Sequence edits in a minibinder against clostridial SecB

The target is the preprotein translocase subunit SecB from Clostridia, or possibly one domain of it, and the starting design is an 80-residue minibinder. The structures and binding effects described here, however plausible, are computed and have not been measured.

Target sequence: MLHCAIIKTNHIAKEMLFMACCELKAYTVSDINFYNRLDPNMQIKIGNKFSYNVKYPKDGQGNICRGEFEVETGDIGEDKKLNIKVVVVGIFSYAPGATKEMVHTDSFKILYPYVKALITTVTANAGIKPIIIPNIDIDSQNIYRIDGNQQ

Starting design: GLSEEELLQYLASDEYLELHPDYEEENEDYQIIEKVFTFTQDGITFKVRLRIARDKNYPDPNGGRVPVRLILEAEQEYNQ

Here is the predicted structure of the unmutated complex.
């Protein structure tokens, strides 16, 4: 098991050189939806739900992928007093030999700050206290690998 | 390098492999890996639920499993 981890680490080190080539080539915001029905001094619980997918062209050419980042932020429950929905799409190039786990992780990390900035900017310009989106280090969570995993 | 026109076509295209049904639960085709933790930043406490759906049927030729969908949920108290 330790030798397998070392081999994975050596493979990762080689692919980290190629991940330096994981690069955002194009970016668009396809949707921003916002509504606010908060009363003054209202206290609510905010939920932020981020959904991220990476899609690959059917023809497989060019080491190109499409990241689709959707965020919905607002009060929790069905009677929403505050809601923001943002959809961001990015086109990335990536190094040959990169694993899809590395591409998914790297592209997420590249797009996440853009999504955070959009949420904060919209709320700041709406005359409410800006909603702060957390800086979450998904690498430290080791989500693509589980020691003592749930399976 | 891709031209601007090629990039715009990639942004507009629907010619992508569609391997991620919208599953939030494990099934025959998808494994769900989940972590729950608390994270504090700038005096704000977030309760975080992080999930990844991974394809059980299509190994990545370069190693590992193909991730399909990452879901991150973070809750916070908010007082205007």
């Amino acid at each position: 098991m330790l030798h397998c981890a070392i081999i994975k680490t050596n493979h990762i080190a080689k692919e980290m050189l190629f991940m330096a080539c994981c690069e955002l080539k194009a970016y668009t915001v396809s949707d921003i939806n916002f509504y606010n029905r908060l009363d003054p001094n209202m206290q609510i619980k905010i939920g932020n739900k981020f959904s991220y997918n990476v899609k690959y062209p059917k023809d497989g050419q060019g080491n190109i992928c499409r990241g689709e980042f959707e965020v919905e932020t607002g009060d929790i429950g069905e009677d929403k007093k505050l809601n923001i929905k943002v959809v961001v799409v990015g086109i990335f190039s990536y190094a040959p030999g990169a694993t899809k786990e590395m591409v998914h992780t790297d592209s997420f990390k590249i797009l996440y700050p853009y999504v955070k900035a959009l949420i904060t900017t919209v709320t700041a310009n709406a005359g409410i206290k800006p909603i702060i989106i957390p800086n979450i280090d998904i690498d430290s969570q080791n989500i693509y690998r589980i020691d003592g995993n749930q399976q | 390098g891709l031209s601007e026109e090629e990039l715009l076509q990639y942004l507009a295209s629907d010619e992508y492999l569609e391997l991620h049904p919208d599953y939030e639960e494990e099934n025959e085709d998808y494994q769900i890996i989940e972590k729950v933790f608390t994270f504090t930043q700038d005096g704000i406490t977030f309760k975080v639920r992080l999930r990844i759906a991974r394809d059980k049927n299509y190994p990545d030729p370069n190693g590992g499993r193909v991730p399909v969908r990452l879901i991150l949920e973070a809750e916070q108290e908010y007082n205007q």

The binder's third strand pairs with the target strand running from I44 to Y52. Its first two strands lie against the target segment from I132 to Y144, while its helix and the following loop reach target A26, I91 and the K55–K58 region. Each step is compared with the parent sequence, the best design up to that point.

1. The binder bearing L7F and L17E is predicted to perform like the parent sequence. In the helix, the larger F7 keeps target K25 and exchanges A26 for I64 and I91. In the loop, E17 retains the backbone hydrogen bond to target Y56 but loses leucine's contact with K58. Gains and losses may cancel, and neither edit is kept.

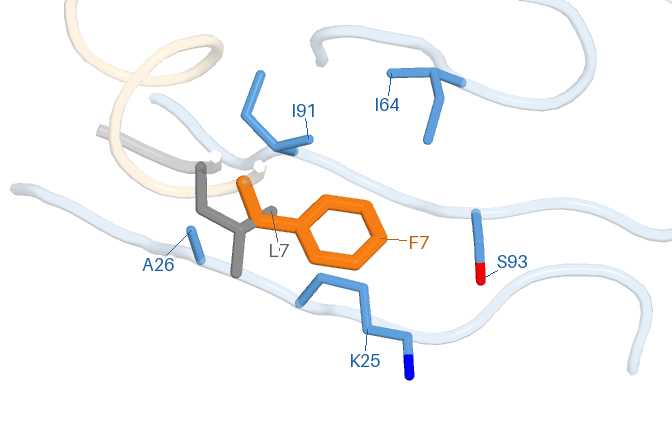
L7F near target K25, A26, I64 and I91, with the old side chain gray, the new one orange and target residues blue. Only one of the repeated predictions is pictured each time, with dashes for its possible hydrogen bonds; some don't hold up in repeat predictions, and the text doesn't count them.

2. With L7I and Y16I, the predicted hold on the target is neither firmer nor looser. I7 trades target A26 for I91. Loop residue 16 gives up its aromatic contacts with target K55, Y56, P57 and R66 for a backbone bond to K58. New salt bridges from binder D14 to target K55 and R66 may compensate. The parent sequence stands.

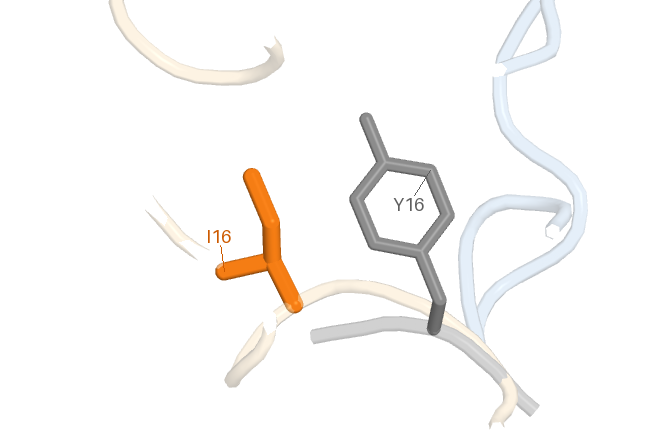
Y16I, with the old binder superposed on the new pose and no target residue near enough to draw.

3. For I32V with L72M, the computed verdict is inconsequential, and both are dropped. Position 32, in the first strand, stays clear of the target. In the third strand, flexible M72 preserves leucine's contacts with target F50 and I136 and also reaches P134, without evident benefit.

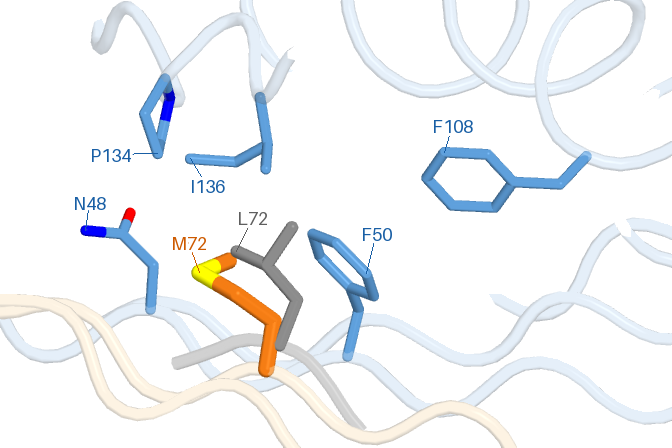
L72M among target F50, F108, P134 and I136.

4. The binder carrying E34Q and R69A is expected to match the parent sequence, which is retained. First-strand position 34 has no lasting contact in either form. In the third strand, alanine removes arginine's hydrogen bond to target S51 and only grazes N53, suggesting that these interactions contribute little.

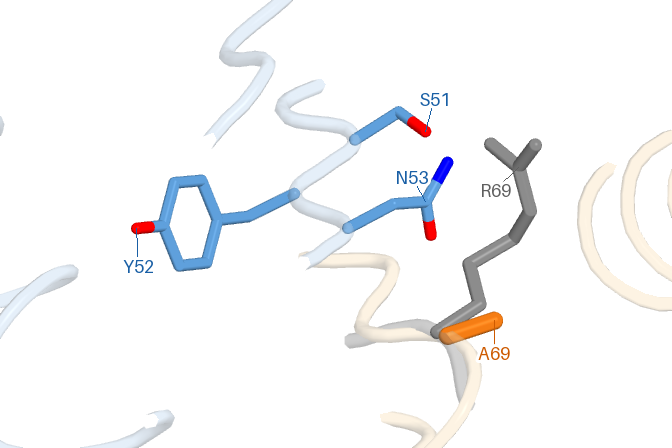
R69A beside target S51, Y52 and N53.

5. With H20W and A74S, the modelled hold is firmer, and this variant becomes the parent sequence. In the loop, H20 only brushes target N53, whereas the broad ring of W20 rests against Y56. In the third strand, S74 keeps the backbone pairing with target N48 and offers that polar residue a side-chain hydrogen bond. The pose also shifts, and the gain cannot be assigned to either edit alone.

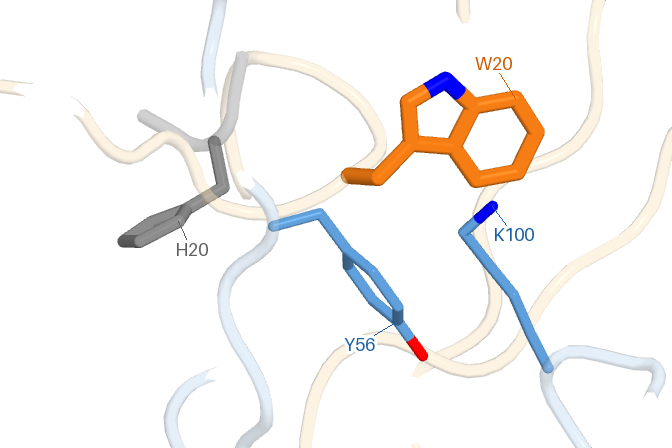
H20W near target Y56 and K100, with the old binder superposed on the new pose.

6. For L2F with L17M, the predicted verdict is detrimental, and neither is kept. Near the N-terminus, F2 touches target I64 as leucine does. Loop residue 17, disengaged in the parent sequence, now meets target K55, Y56, P57 and R66, but binder W20 loses Y56. Methionine may be competing with tryptophan for that surface.

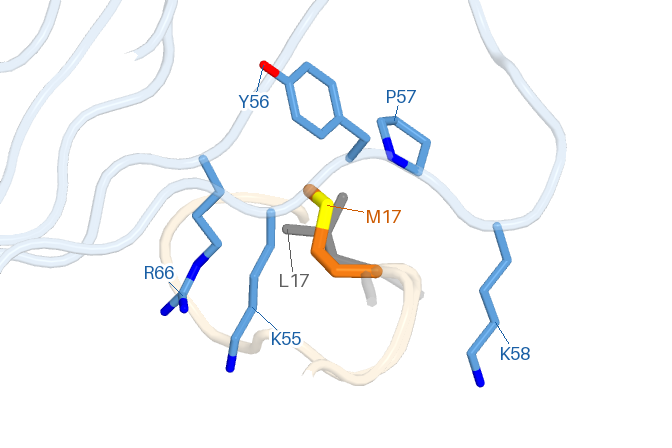
L17M alongside target K55, Y56, P57, K58 and R66.

7. The binder bearing P67V and L72F, both in the third strand, is predicted to fall far below the parent sequence and is discarded. P67 nestles among target K100, E101, H104, Y144 and I146, whereas valine leaves this site and merely skims N53 and V54. F72 adds target F108 to its neighbours. Losing the compact proline ring's seat is a plausible cause, although the edits are not separated.

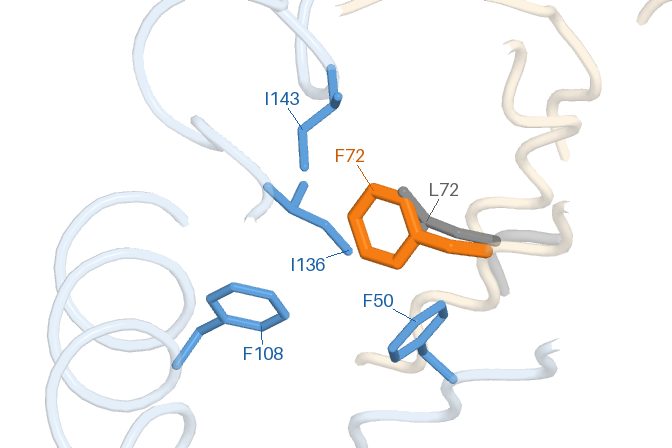
L72F among target F50, F108, I136 and I143.

8. With L72F and N79T, the expected hold is looser, so the parent sequence remains. F72 extends to target F108 and Y112. At the end of the same strand, T79 exchanges asparagine's contact with target Q43 and backbone bond to K129 for a contact with N41. Binder W20 again loses target Y56. The added aromatic burial does not appear to offset these losses.

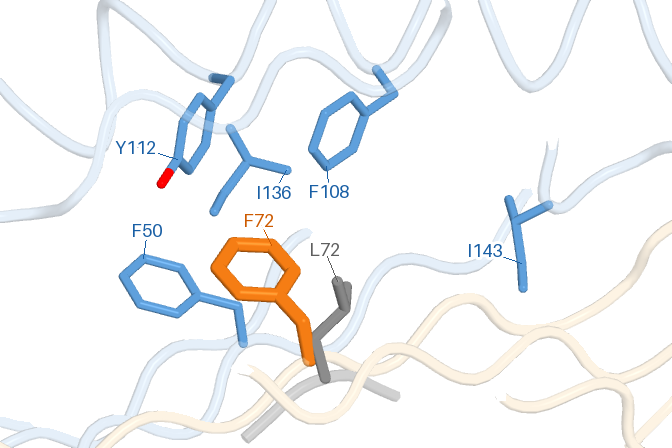
L72F with target F50, F108, Y112, I136 and I143.

9. For A12L, P21Y and L72Q together, the computed verdict is beneficial, and all three pass into the parent sequence. In the helix, A12 is out of contact, while L12 covers a largely nonpolar patch formed by target A26, Y27, T28, V89, G90 and I91. Binder L8 now meets target K25 and A26, and binder E4 forms a salt bridge with K25. Y21 supplies the backbone NH that proline lacks; this loop residue now pairs with target Y56 and leans on K58. Q72 retains target F50 and I136 despite its polarity. The new helix and loop contacts are the likeliest explanation, though no edit is isolated.

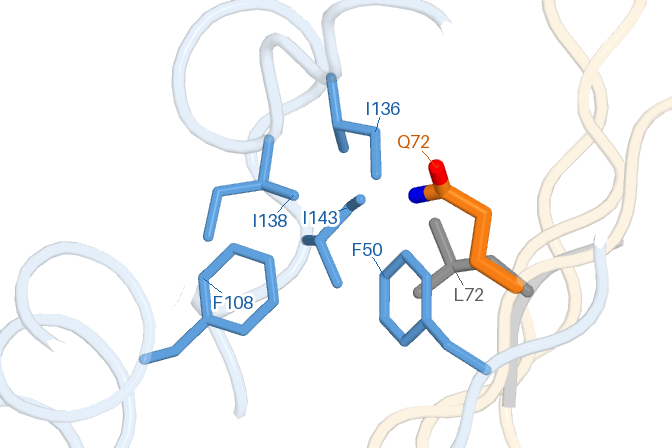
L72Q among target F50, F108, I136, I138 and I143.

10. The binder bearing Y58D and N79T is predicted to underperform the parent sequence, and both edits are set aside. Binder loop position 58 stays away from the target. The shorter, branched T79 loses asparagine's hydrogen bond to target Q43, and binder E77 loses its salt bridge to target K45. A loosened strand end is plausible, though an indirect effect of D58 remains possible.

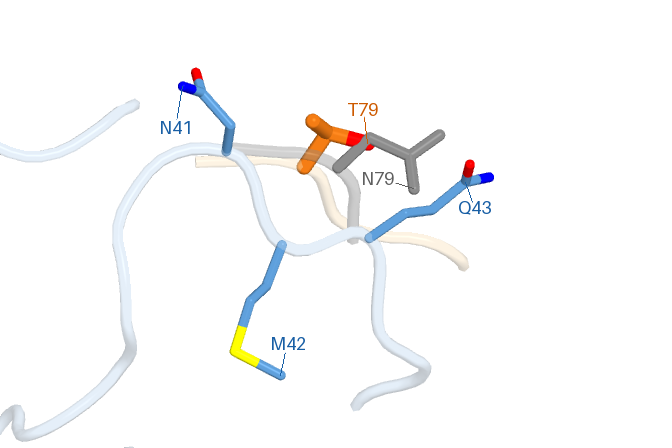
N79T near target N41, M42 and Q43.

11. With F46W and S74I, the modelled hold is looser, and the variant is dropped. In the second strand, W46 extends beyond target P134 to F50 and I136. I74 touches target N48 and P134 but cannot form serine's side-chain hydrogen bond, and binder E73 loses its salt bridge to target K49. Greater bulk seems a poor substitute for these polar interactions.

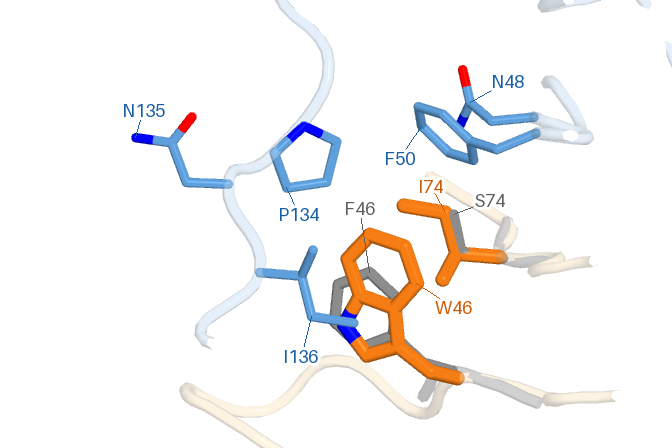
S74I and F46W around target N48, F50, P134 and I136.

12. For Y16G with K35E, the predicted verdict is inconsequential, leaving the parent sequence unchanged. Loop position 16 is already disengaged. In the first strand, the charge reversal removes lysine's hydrogen bond to the backbone of target R145 and its contact with Q150, so both appear dispensable.

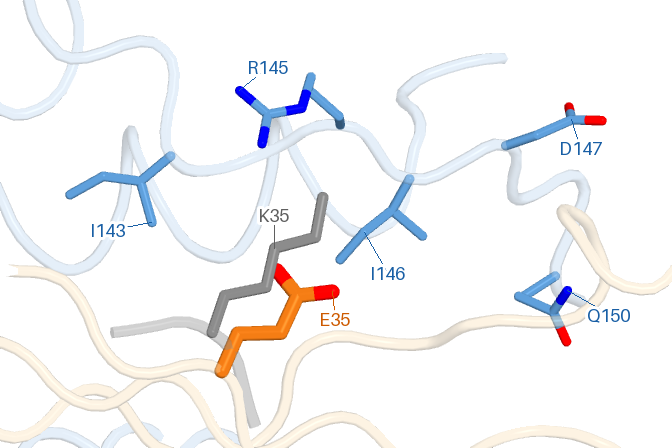
K35E near target I143, R145 and Q150.

13. The binder bearing R65E, Q72L and N79T, all in the third strand, is expected to underperform the parent sequence and is not retained. E65 still touches target I146, and the restored L72 adds F108. T79 bonds through its backbone to target K129 but loses Q43. In the distant helix, binder E4 and L8 lose target K25, a change the local contacts do not explain.

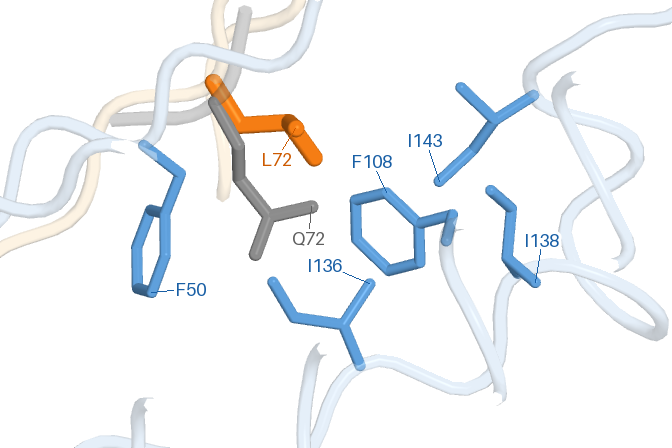
Q72L among target F50, F108, I136, I138 and I143.

14. With L8V and Q41H, the computed hold is looser, and neither edit is kept. The shorter V8 still meets target K25, A26 and I91 from the helix, and first-strand position 41 remains marginal. Binder Q76 loses target N48 and P134, but the contacts at the edited sites offer no clear cause.

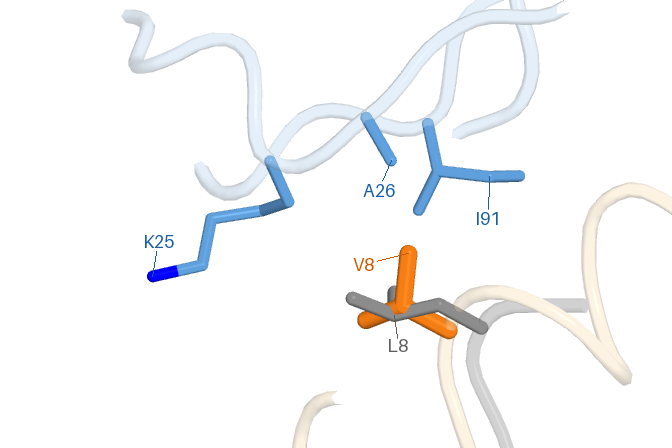
L8V against target K25, A26 and I91.

15. For L19F, Q72L and N79T, the predicted verdict is detrimental, and the parent sequence stays. In the loop, F19 keeps the backbone bond to target K58 and adds P57 and I64. L72 has the same partners as glutamine, while T79 again loses target Q43. Every variant containing N79T shares this loss and a poorer prediction, which implicates the edit without isolating it.

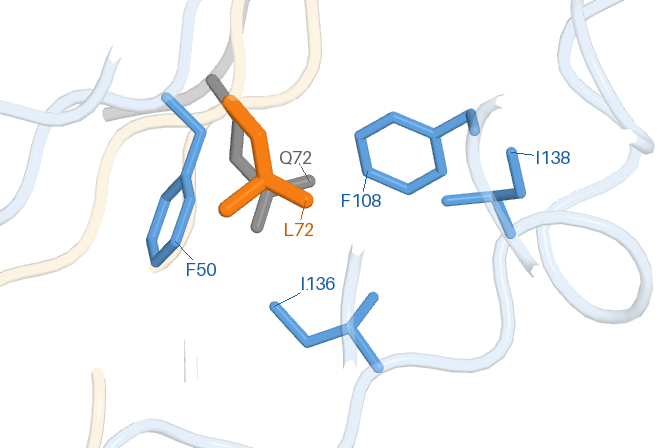
Q72L beside target F50, F108, I136 and I138.

16. The binder bearing L17E, Q41K and N62S is predicted to perform far worse than the parent sequence and is discarded. Positions 17 and 41 lose their already faint contacts, and loop residue S62 no longer reaches target G148. The helix also rearranges its contacts, with binder E4 and L8 leaving target K25. The small local changes hardly account for so large a decline, and L17E is tolerated in the different setting of step 1.

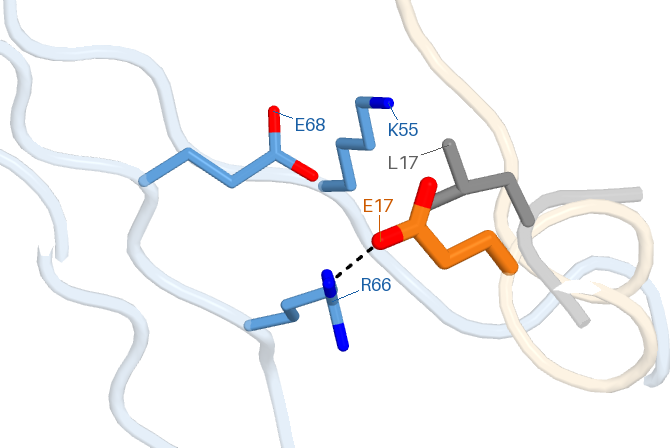
L17E near target K55, R66 and E68.

17. With V68I and L70P in the third strand, the expected hold is far looser, and both are rejected. I68 loses valine's backbone bonds to target V54 and H104. P70, lacking an NH, no longer pairs with target Y52 and trades F108 for H104 and Y144. Binder P67 also loses target K100. Proline probably interrupts the sheet shared by the two proteins.

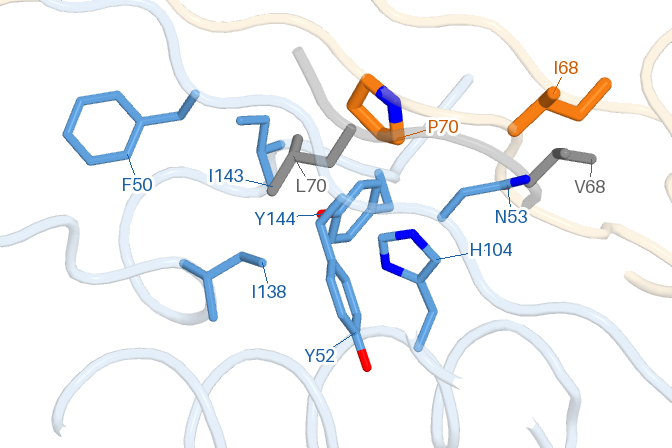
L70P and V68I near target Y52, N53, H104 and Y144.

The best design is that of step 9, which carries A12L, H20W, P21Y, L72Q and A74S. It is predicted to bind far better than the starting design, with a confidently modelled interface.

Final design: GLSEEELLQYLLSDEYLELWYDYEEENEDYQIIEKVFTFTQDGITFKVRLRIARDKNYPDPNGGRVPVRLIQESEQEYNQ

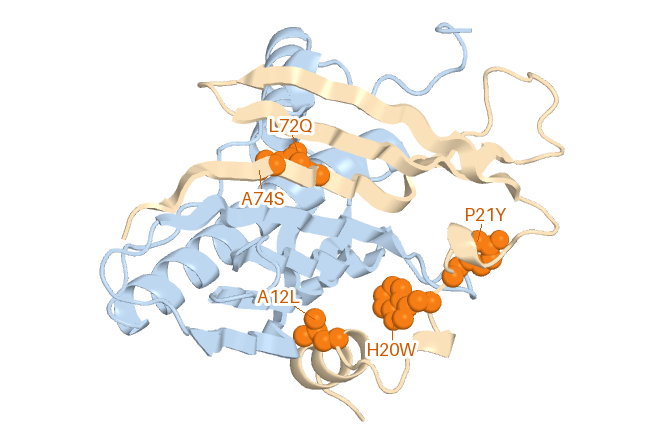
The final complex, with the target pale blue, the binder pale orange and side chains that differ from the start as orange spheres.

The predictions favor a binder whose third strand pairs without interruption along target I44 to V54. Proline suits binder position 67, beside target H104 and Y144, but appears disruptive at 70, where leucine keeps the pairing and meets target F108. Small polar side chains are favored at binder 74 and 79, with serine bonding to target N48 and asparagine to Q43. Binder position 72 accommodates leucine, methionine or glutamine, whereas phenylalanine appears only in poorer variants.

Away from the strand, the favored design places leucines at binder 8 and 12 over the target's A26–I91 patch, tryptophan at 20 among target Y56, P57, I64 and R66, and tyrosine at 21 with its backbone paired to target Y56. The side chains at binder 16, 35 and 69 seem to matter little. With the caution that every edit is tested in combination, the predictions argue against replacing P67, breaking the strand pairing, and exchanging the hydrogen bonds at 74 and 79 for branched side chains.